Engineer: A leucine in a loop of the target, pyridoxamine 5'-phosphate oxidase from Micrococcaceae, sits among hydrophobic side chains from a 68-residue helical minibinder.

The target sequence is: MTRRSNGPPPTIHAEEASGGSAPSAGLPAIPDQDNPVIELTEDECWDLLIGTMLGRLAVSVADKPELYPVNFLAHDRRILIRTMQGTKLVSMAINNKVALEADGRSLHSVWSVVVKGTARELITEAEITTAEQLSLRPWTASVKTTYVEIAPSQIRGRRIALADEFKLER

The starting binder is: NEELKYQLRKQIPNMKENIEVGMPLYKEFVEQEKQWFEEFLEYTPGADEEIKKYVRELVELYKEYLSQ

How should I read the variants?

Analyst: All structures and outcomes here are computed predictions, untested by experiment. That leucine is target L136. Each variant puts a mutation into the parent sequence, the best binder so far, and only improvements carry forward.

Engineer: Would P24→E count as an affinity-maturing mutation?

Analyst: No, it erodes predicted affinity severely. Binder P24, in the loop after helix 1, has no steady contact with the target, yet the glutamate variant cannot be placed reliably. Contacts don't explain this; proline may hold the loop in shape.

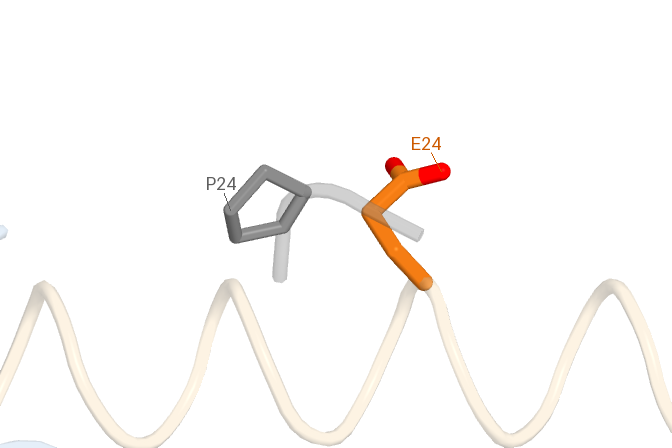
P24→E laid onto the parent's pose, with the old side chain gray and the new orange; target residues, blue in other close-ups, are too distant to appear. Dashes in these pictures mark polar contacts in a single prediction; the text counts only contacts that most of the models share.

Engineer: Does the G22→W variant retain less affinity than the parent sequence?

Analyst: Yes, it is predicted to retain far less. This loop glycine also lacks a lasting target contact, and tryptophan leaves the binding pose uncertain. The loop may need glycine's small size or backbone freedom.

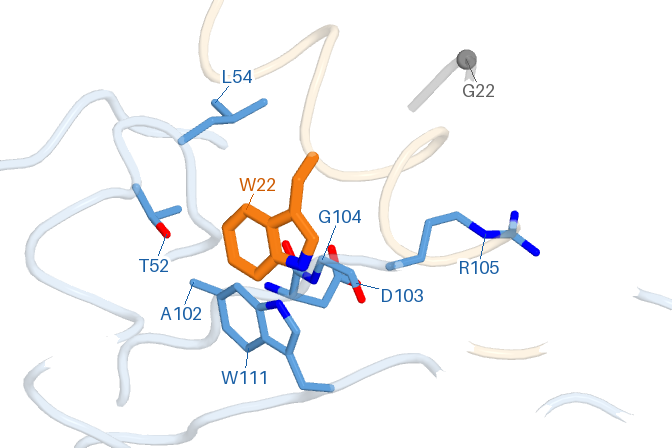
G22→W laid onto the parent's pose, near target L54, D103, R105 and W111.

Engineer: Is binding better after L4→Y, or not?

Analyst: Not better; it is modelled as worse. Binder L4, in helix 1, rests against target L136, whereas tyrosine meets Q133 and L134 instead. Binder V21 also loses target L107. Leucine probably fits the hydrophobic cluster around L136 better than a larger ring does.

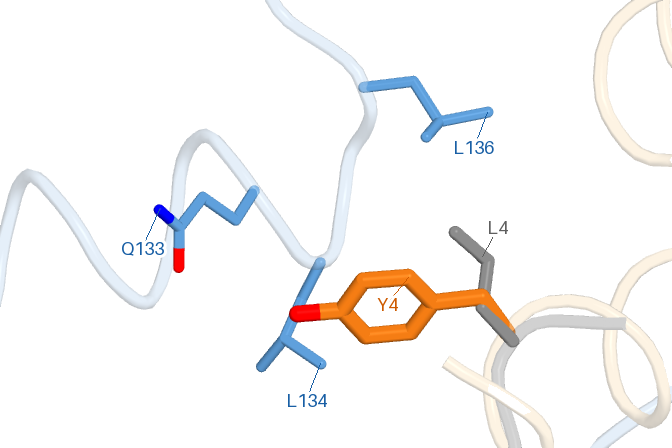
L4→Y with target Q133, L134 and L136.

Engineer: Tell me whether Q32→H affects binding.

Analyst: It doesn't appear to in the predictions. Binder Q32, in helix 2, only grazes target N71 and M84, and histidine brushes N71 and R82, suggesting a peripheral position. Binder E39 loses its salt bridge to target R137 without evident cost.

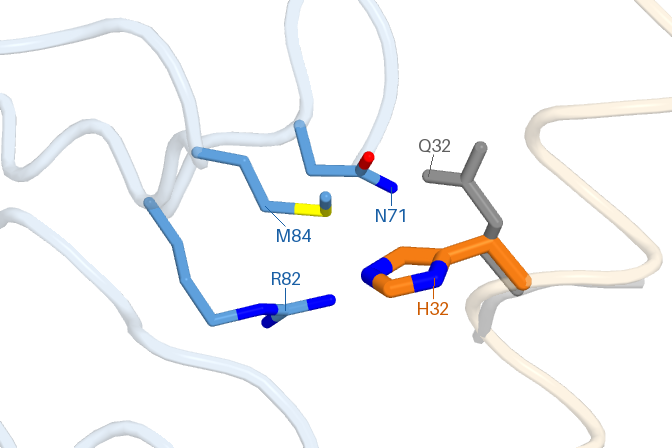
Q32→H with target N71, R82 and M84.

Engineer: If the parent sequence acquires F29→V, which way does binding move?

Analyst: Downward, by prediction. Binder F29, in helix 2, lies against target strand residues L54, P69, V70 and N71. Valine keeps the backbone hydrogen bond to N71 but loses V70, and binder V21 loses target L107. Valine may be too short for this patch.

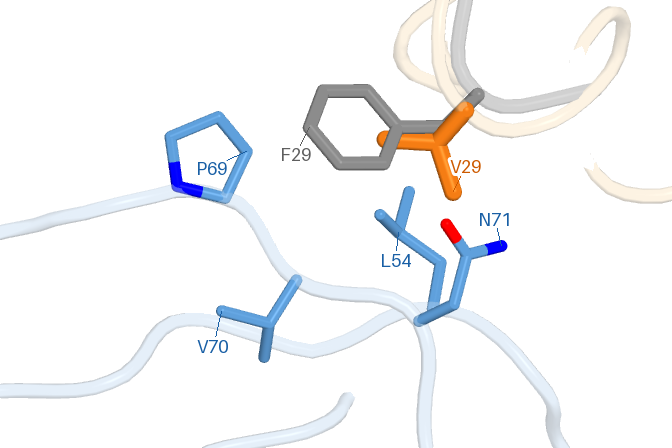
F29→V with target L54, P69, V70 and N71.

Engineer: How's binding affected by V21→Y?

Analyst: Predicted binding hardly changes. Binder V21, in helix 1, touches target R105, S106 and L107, while tyrosine keeps only R105. The other contacts seem dispensable, or the larger ring may compensate.

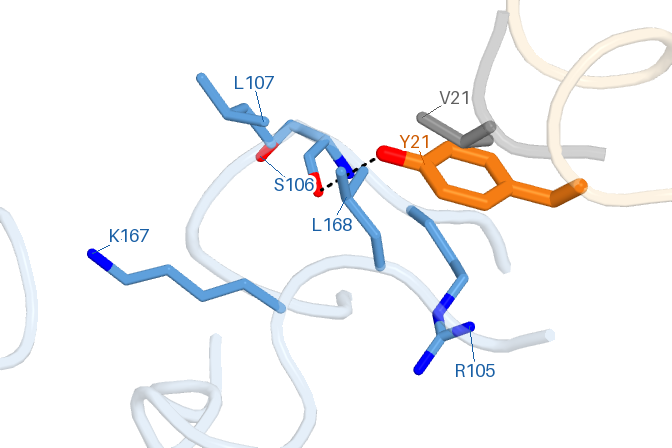
V21→Y with target R105, S106, L107, K167 and L168.

Engineer: Would E39→L mature affinity?

Analyst: No, it erodes computed affinity. Binder E39, in helix 2, trades a salt bridge with target R137 for leucine's contact with P138. Binder W36 gains target P138 and a hydrogen bond to the L136 backbone, while binder Y43 loses P138 and V21 loses L107. The gains apparently don't repay the losses.

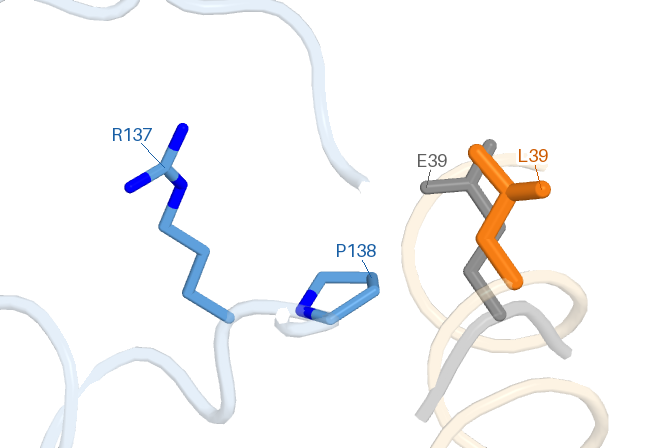
E39→L with target R137 and P138.

Engineer: Does Y26→K leave less affinity than the parent sequence has?

Analyst: Yes, less is expected. In the binder's loop, Y26 leans on target P69, which lysine scarcely reaches. Aromatic rings sit well against proline, and a flexible, charged chain is probably a poor substitute.

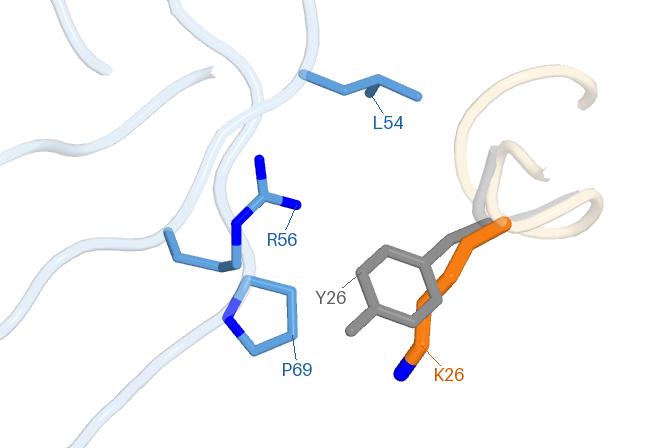
Y26→K with target L54, R56 and P69.

Engineer: After M23→Y, is binding better or not?

Analyst: Better, yes, as modelled. Binder M23, also in the loop, touches target D103 and G104. Tyrosine keeps both, adds R105, and hydrogen-bonds to D103 and the G104 backbone. A ring carrying a hydroxyl seems well matched to this polar strand. Y23 joins the parent sequence.

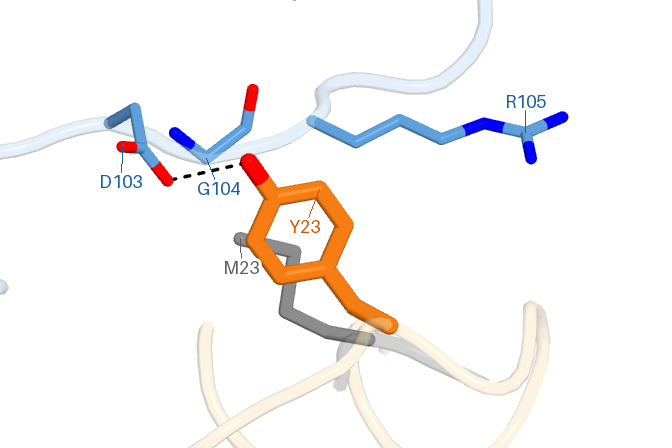
M23→Y with target D103, G104 and R105.

Engineer: Tell me whether E39→R changes binding.

Analyst: It seems to: predicted binding weakens. In this parent sequence, E39 touches target P138 with no salt bridge, and arginine does likewise. Binder Y23 loses its hydrogen bond to the target G104 backbone. A positive charge near target R137 may also be unfavorable.

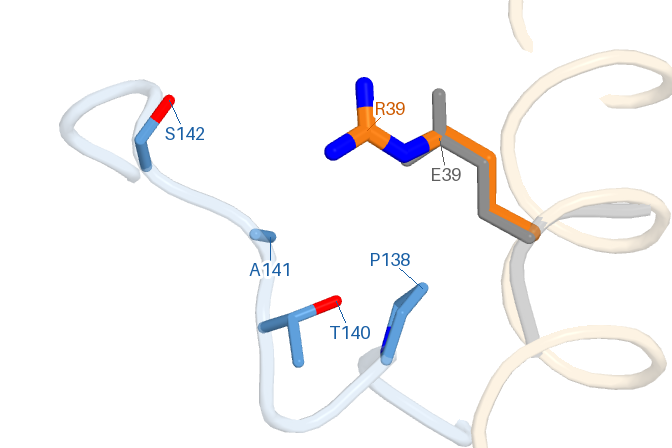
E39→R with target P138, T140, A141 and S142.

Engineer: Supposing the parent sequence takes E39→D, where does binding go?

Analyst: Most likely downward, the predictions say. Aspartate preserves both the charge and the contact with target P138, so contacts don't explain the drop. Glutamate's extra reach may matter.

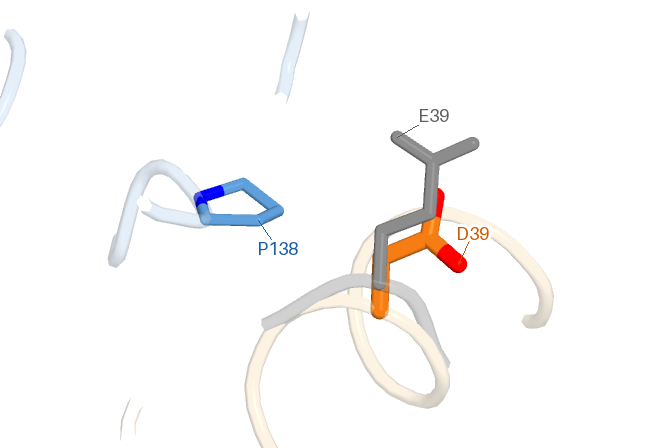
E39→D with target P138.

Engineer: How does Y23→Q affect binding?

Analyst: Negatively, as computed. Glutamine still hydrogen-bonds to target D103 and touches G104, but gives up the packing against D103 and R105 and the bond to the G104 backbone. Tyrosine's advantage apparently goes beyond bonding to D103.

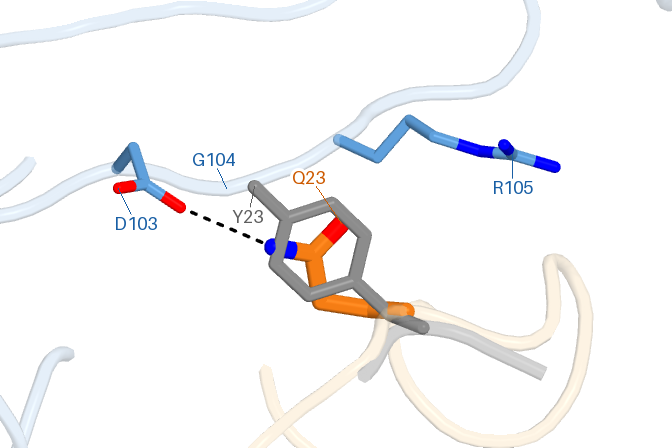
Y23→Q with target D103, G104 and R105.

Engineer: Is V21→E an affinity-maturing mutation?

Analyst: No, predicted affinity falls sharply. Glutamate keeps valine's contact with target R105 and adds a salt bridge to it, so the contacts don't account for this. Since tyrosine is tolerated here, the cost may lie in partly burying a charge.

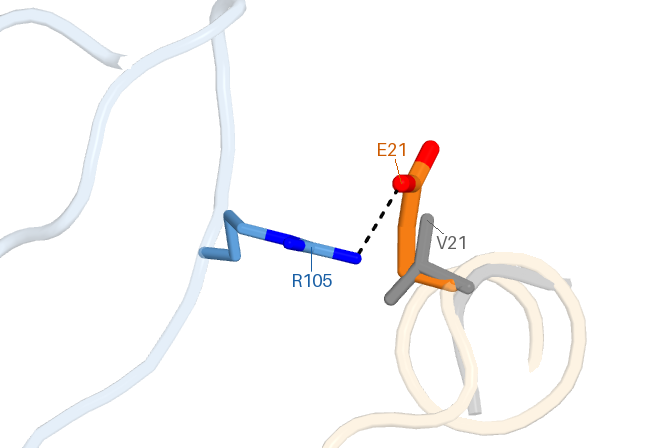
V21→E with target R105.

Engineer: Does the N14→S variant hold less affinity than the parent sequence?

Analyst: No, it is expected to hold about the same. Like asparagine, serine at this helix 1 position hydrogen-bonds to the target G51 backbone, which may be all the position needs. It also nestles against G51, while binder E17 loses its bond to the target L107 backbone. N14 stays.

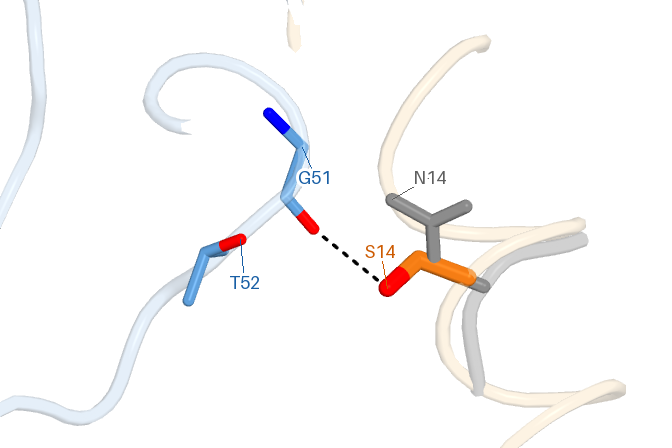
N14→S with target G51 and T52.

Engineer: Is binding better with F29→I, or not?

Analyst: No, it is predicted to be worse. In this parent sequence, F29 touches target L54, P69 and V70. Isoleucine swaps V70 for N71, with a backbone hydrogen bond there. Binder W36 gains target N71 but loses its bond to the S135 backbone, and binder Y43 loses target T140. Like valine, isoleucine branches close to the backbone, which may fit poorly here.

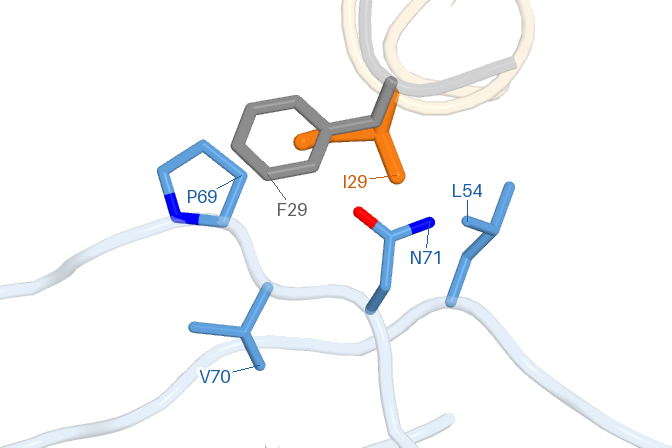
F29→I with target L54, P69, V70 and N71.

Engineer: Tell me whether E33→R has an effect on binding.

Analyst: It seems to: modelled binding weakens greatly. Binder E33, in helix 2, touches target M53, hydrogen-bonds to N71 and forms a salt bridge with R82. With arginine, no dependable pose emerges. A longer, positive side chain probably crowds this spot and repels R82.

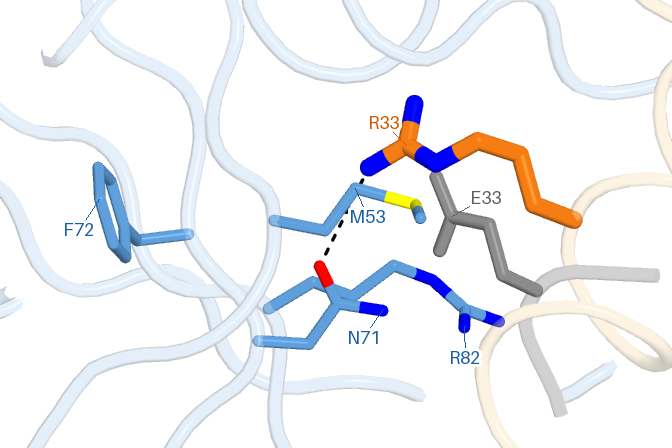
E33→R with target M53, N71, F72 and R82.

Engineer: If the parent sequence picks up F29→L, which direction does binding move?

Analyst: Upward, by prediction. Leucine keeps target L54, P69 and V70 and adds N71, including a backbone hydrogen bond, though binder L8 loses target L136. Valine and isoleucine make that bond too, so leucine's edge more plausibly comes from a shape that also reaches V70. L29 is carried forward.

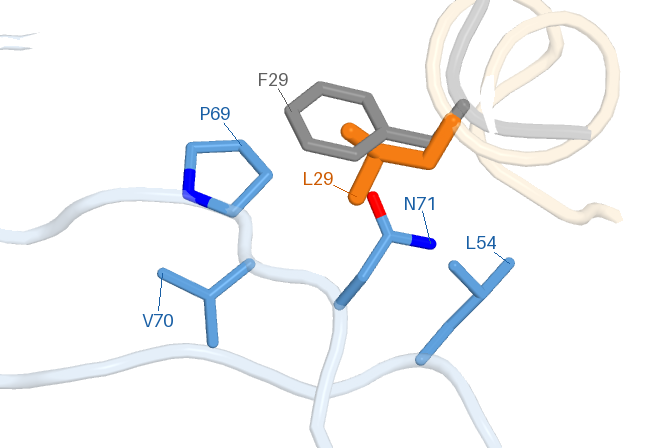
F29→L with target L54, P69, V70 and N71.

Engineer: How's binding affected by Q7→R?

Analyst: Positively, as modelled. Binder Q7, in helix 1, touches target I50 and hydrogen-bonds to the A74 backbone. Arginine keeps I50, adds L73 and bonds to the L134 backbone instead, its length perhaps letting it span these surfaces. Binder L8 regains target L136 and binder W36 gains target N71. Meanwhile, binder K10 loses its packing against target D47, E33 its salt bridge to target R82, and W36 its bond to the target S135 backbone. R7 is kept.

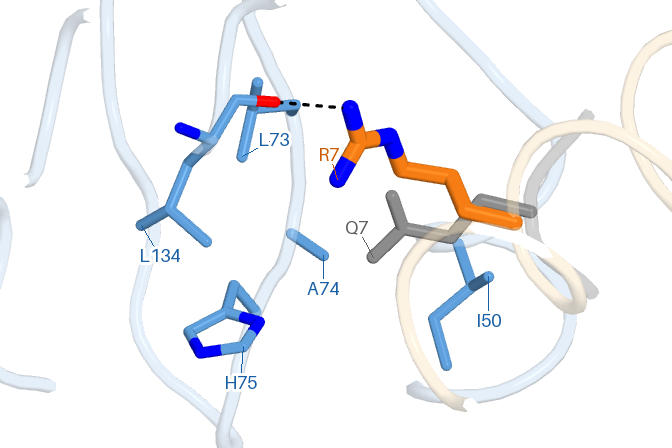
Q7→R with target I50, L73, A74, H75 and L134.

Engineer: Which design comes out best overall?

Analyst: The one carrying Q7→R/M23→Y/F29→L, which is predicted to bind far better than the start, with a confidently modelled interface.

Its sequence is: NEELKYRLRKQIPNMKENIEVGYPLYKELVEQEKQWFEEFLEYTPGADEEIKKYVRELVELYKEYLSQ

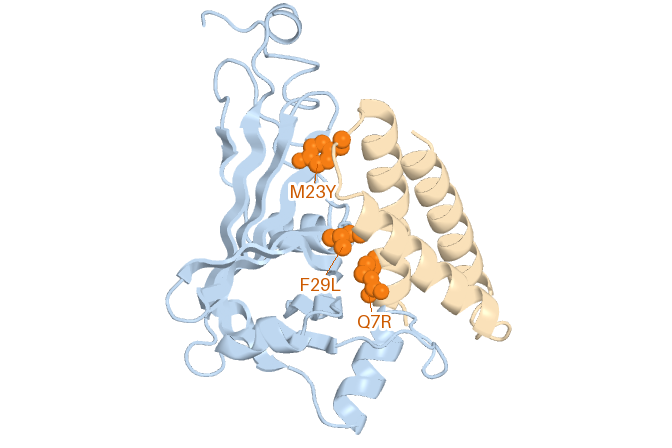
The whole final complex, target pale blue and binder pale orange, with the Q7→R/M23→Y/F29→L side chains as orange spheres.

Engineer: So what does this target want from a binder?

Analyst: The predictions favor well-fitted hydrophobic side chains alongside well-placed hydrogen bonds. In binder helix 1, that means leucine at 4 against target L136, and arginine at 7 reaching target I50, L73 and the L134 backbone. In the loop, they favor tyrosine at 23 along target D103 to R105 and tyrosine at 26 on target P69, with binder G22 and P24 retained, probably for shape. In helix 2, they favor leucine at 29 on the target's L54, P69 and V70 patch, glutamate at 33 bonding to target N71, and glutamate at 39 near target R137.

They disfavor valine or isoleucine at binder position 29, and leucine, arginine or aspartate at 39. The heaviest predicted penalties come from tryptophan at 22, glutamate at 24, arginine at 33 and, despite its salt bridge, glutamate at 21. Serine at 14, tyrosine at 21 and histidine at 32 appear tolerated but bring no predicted gain.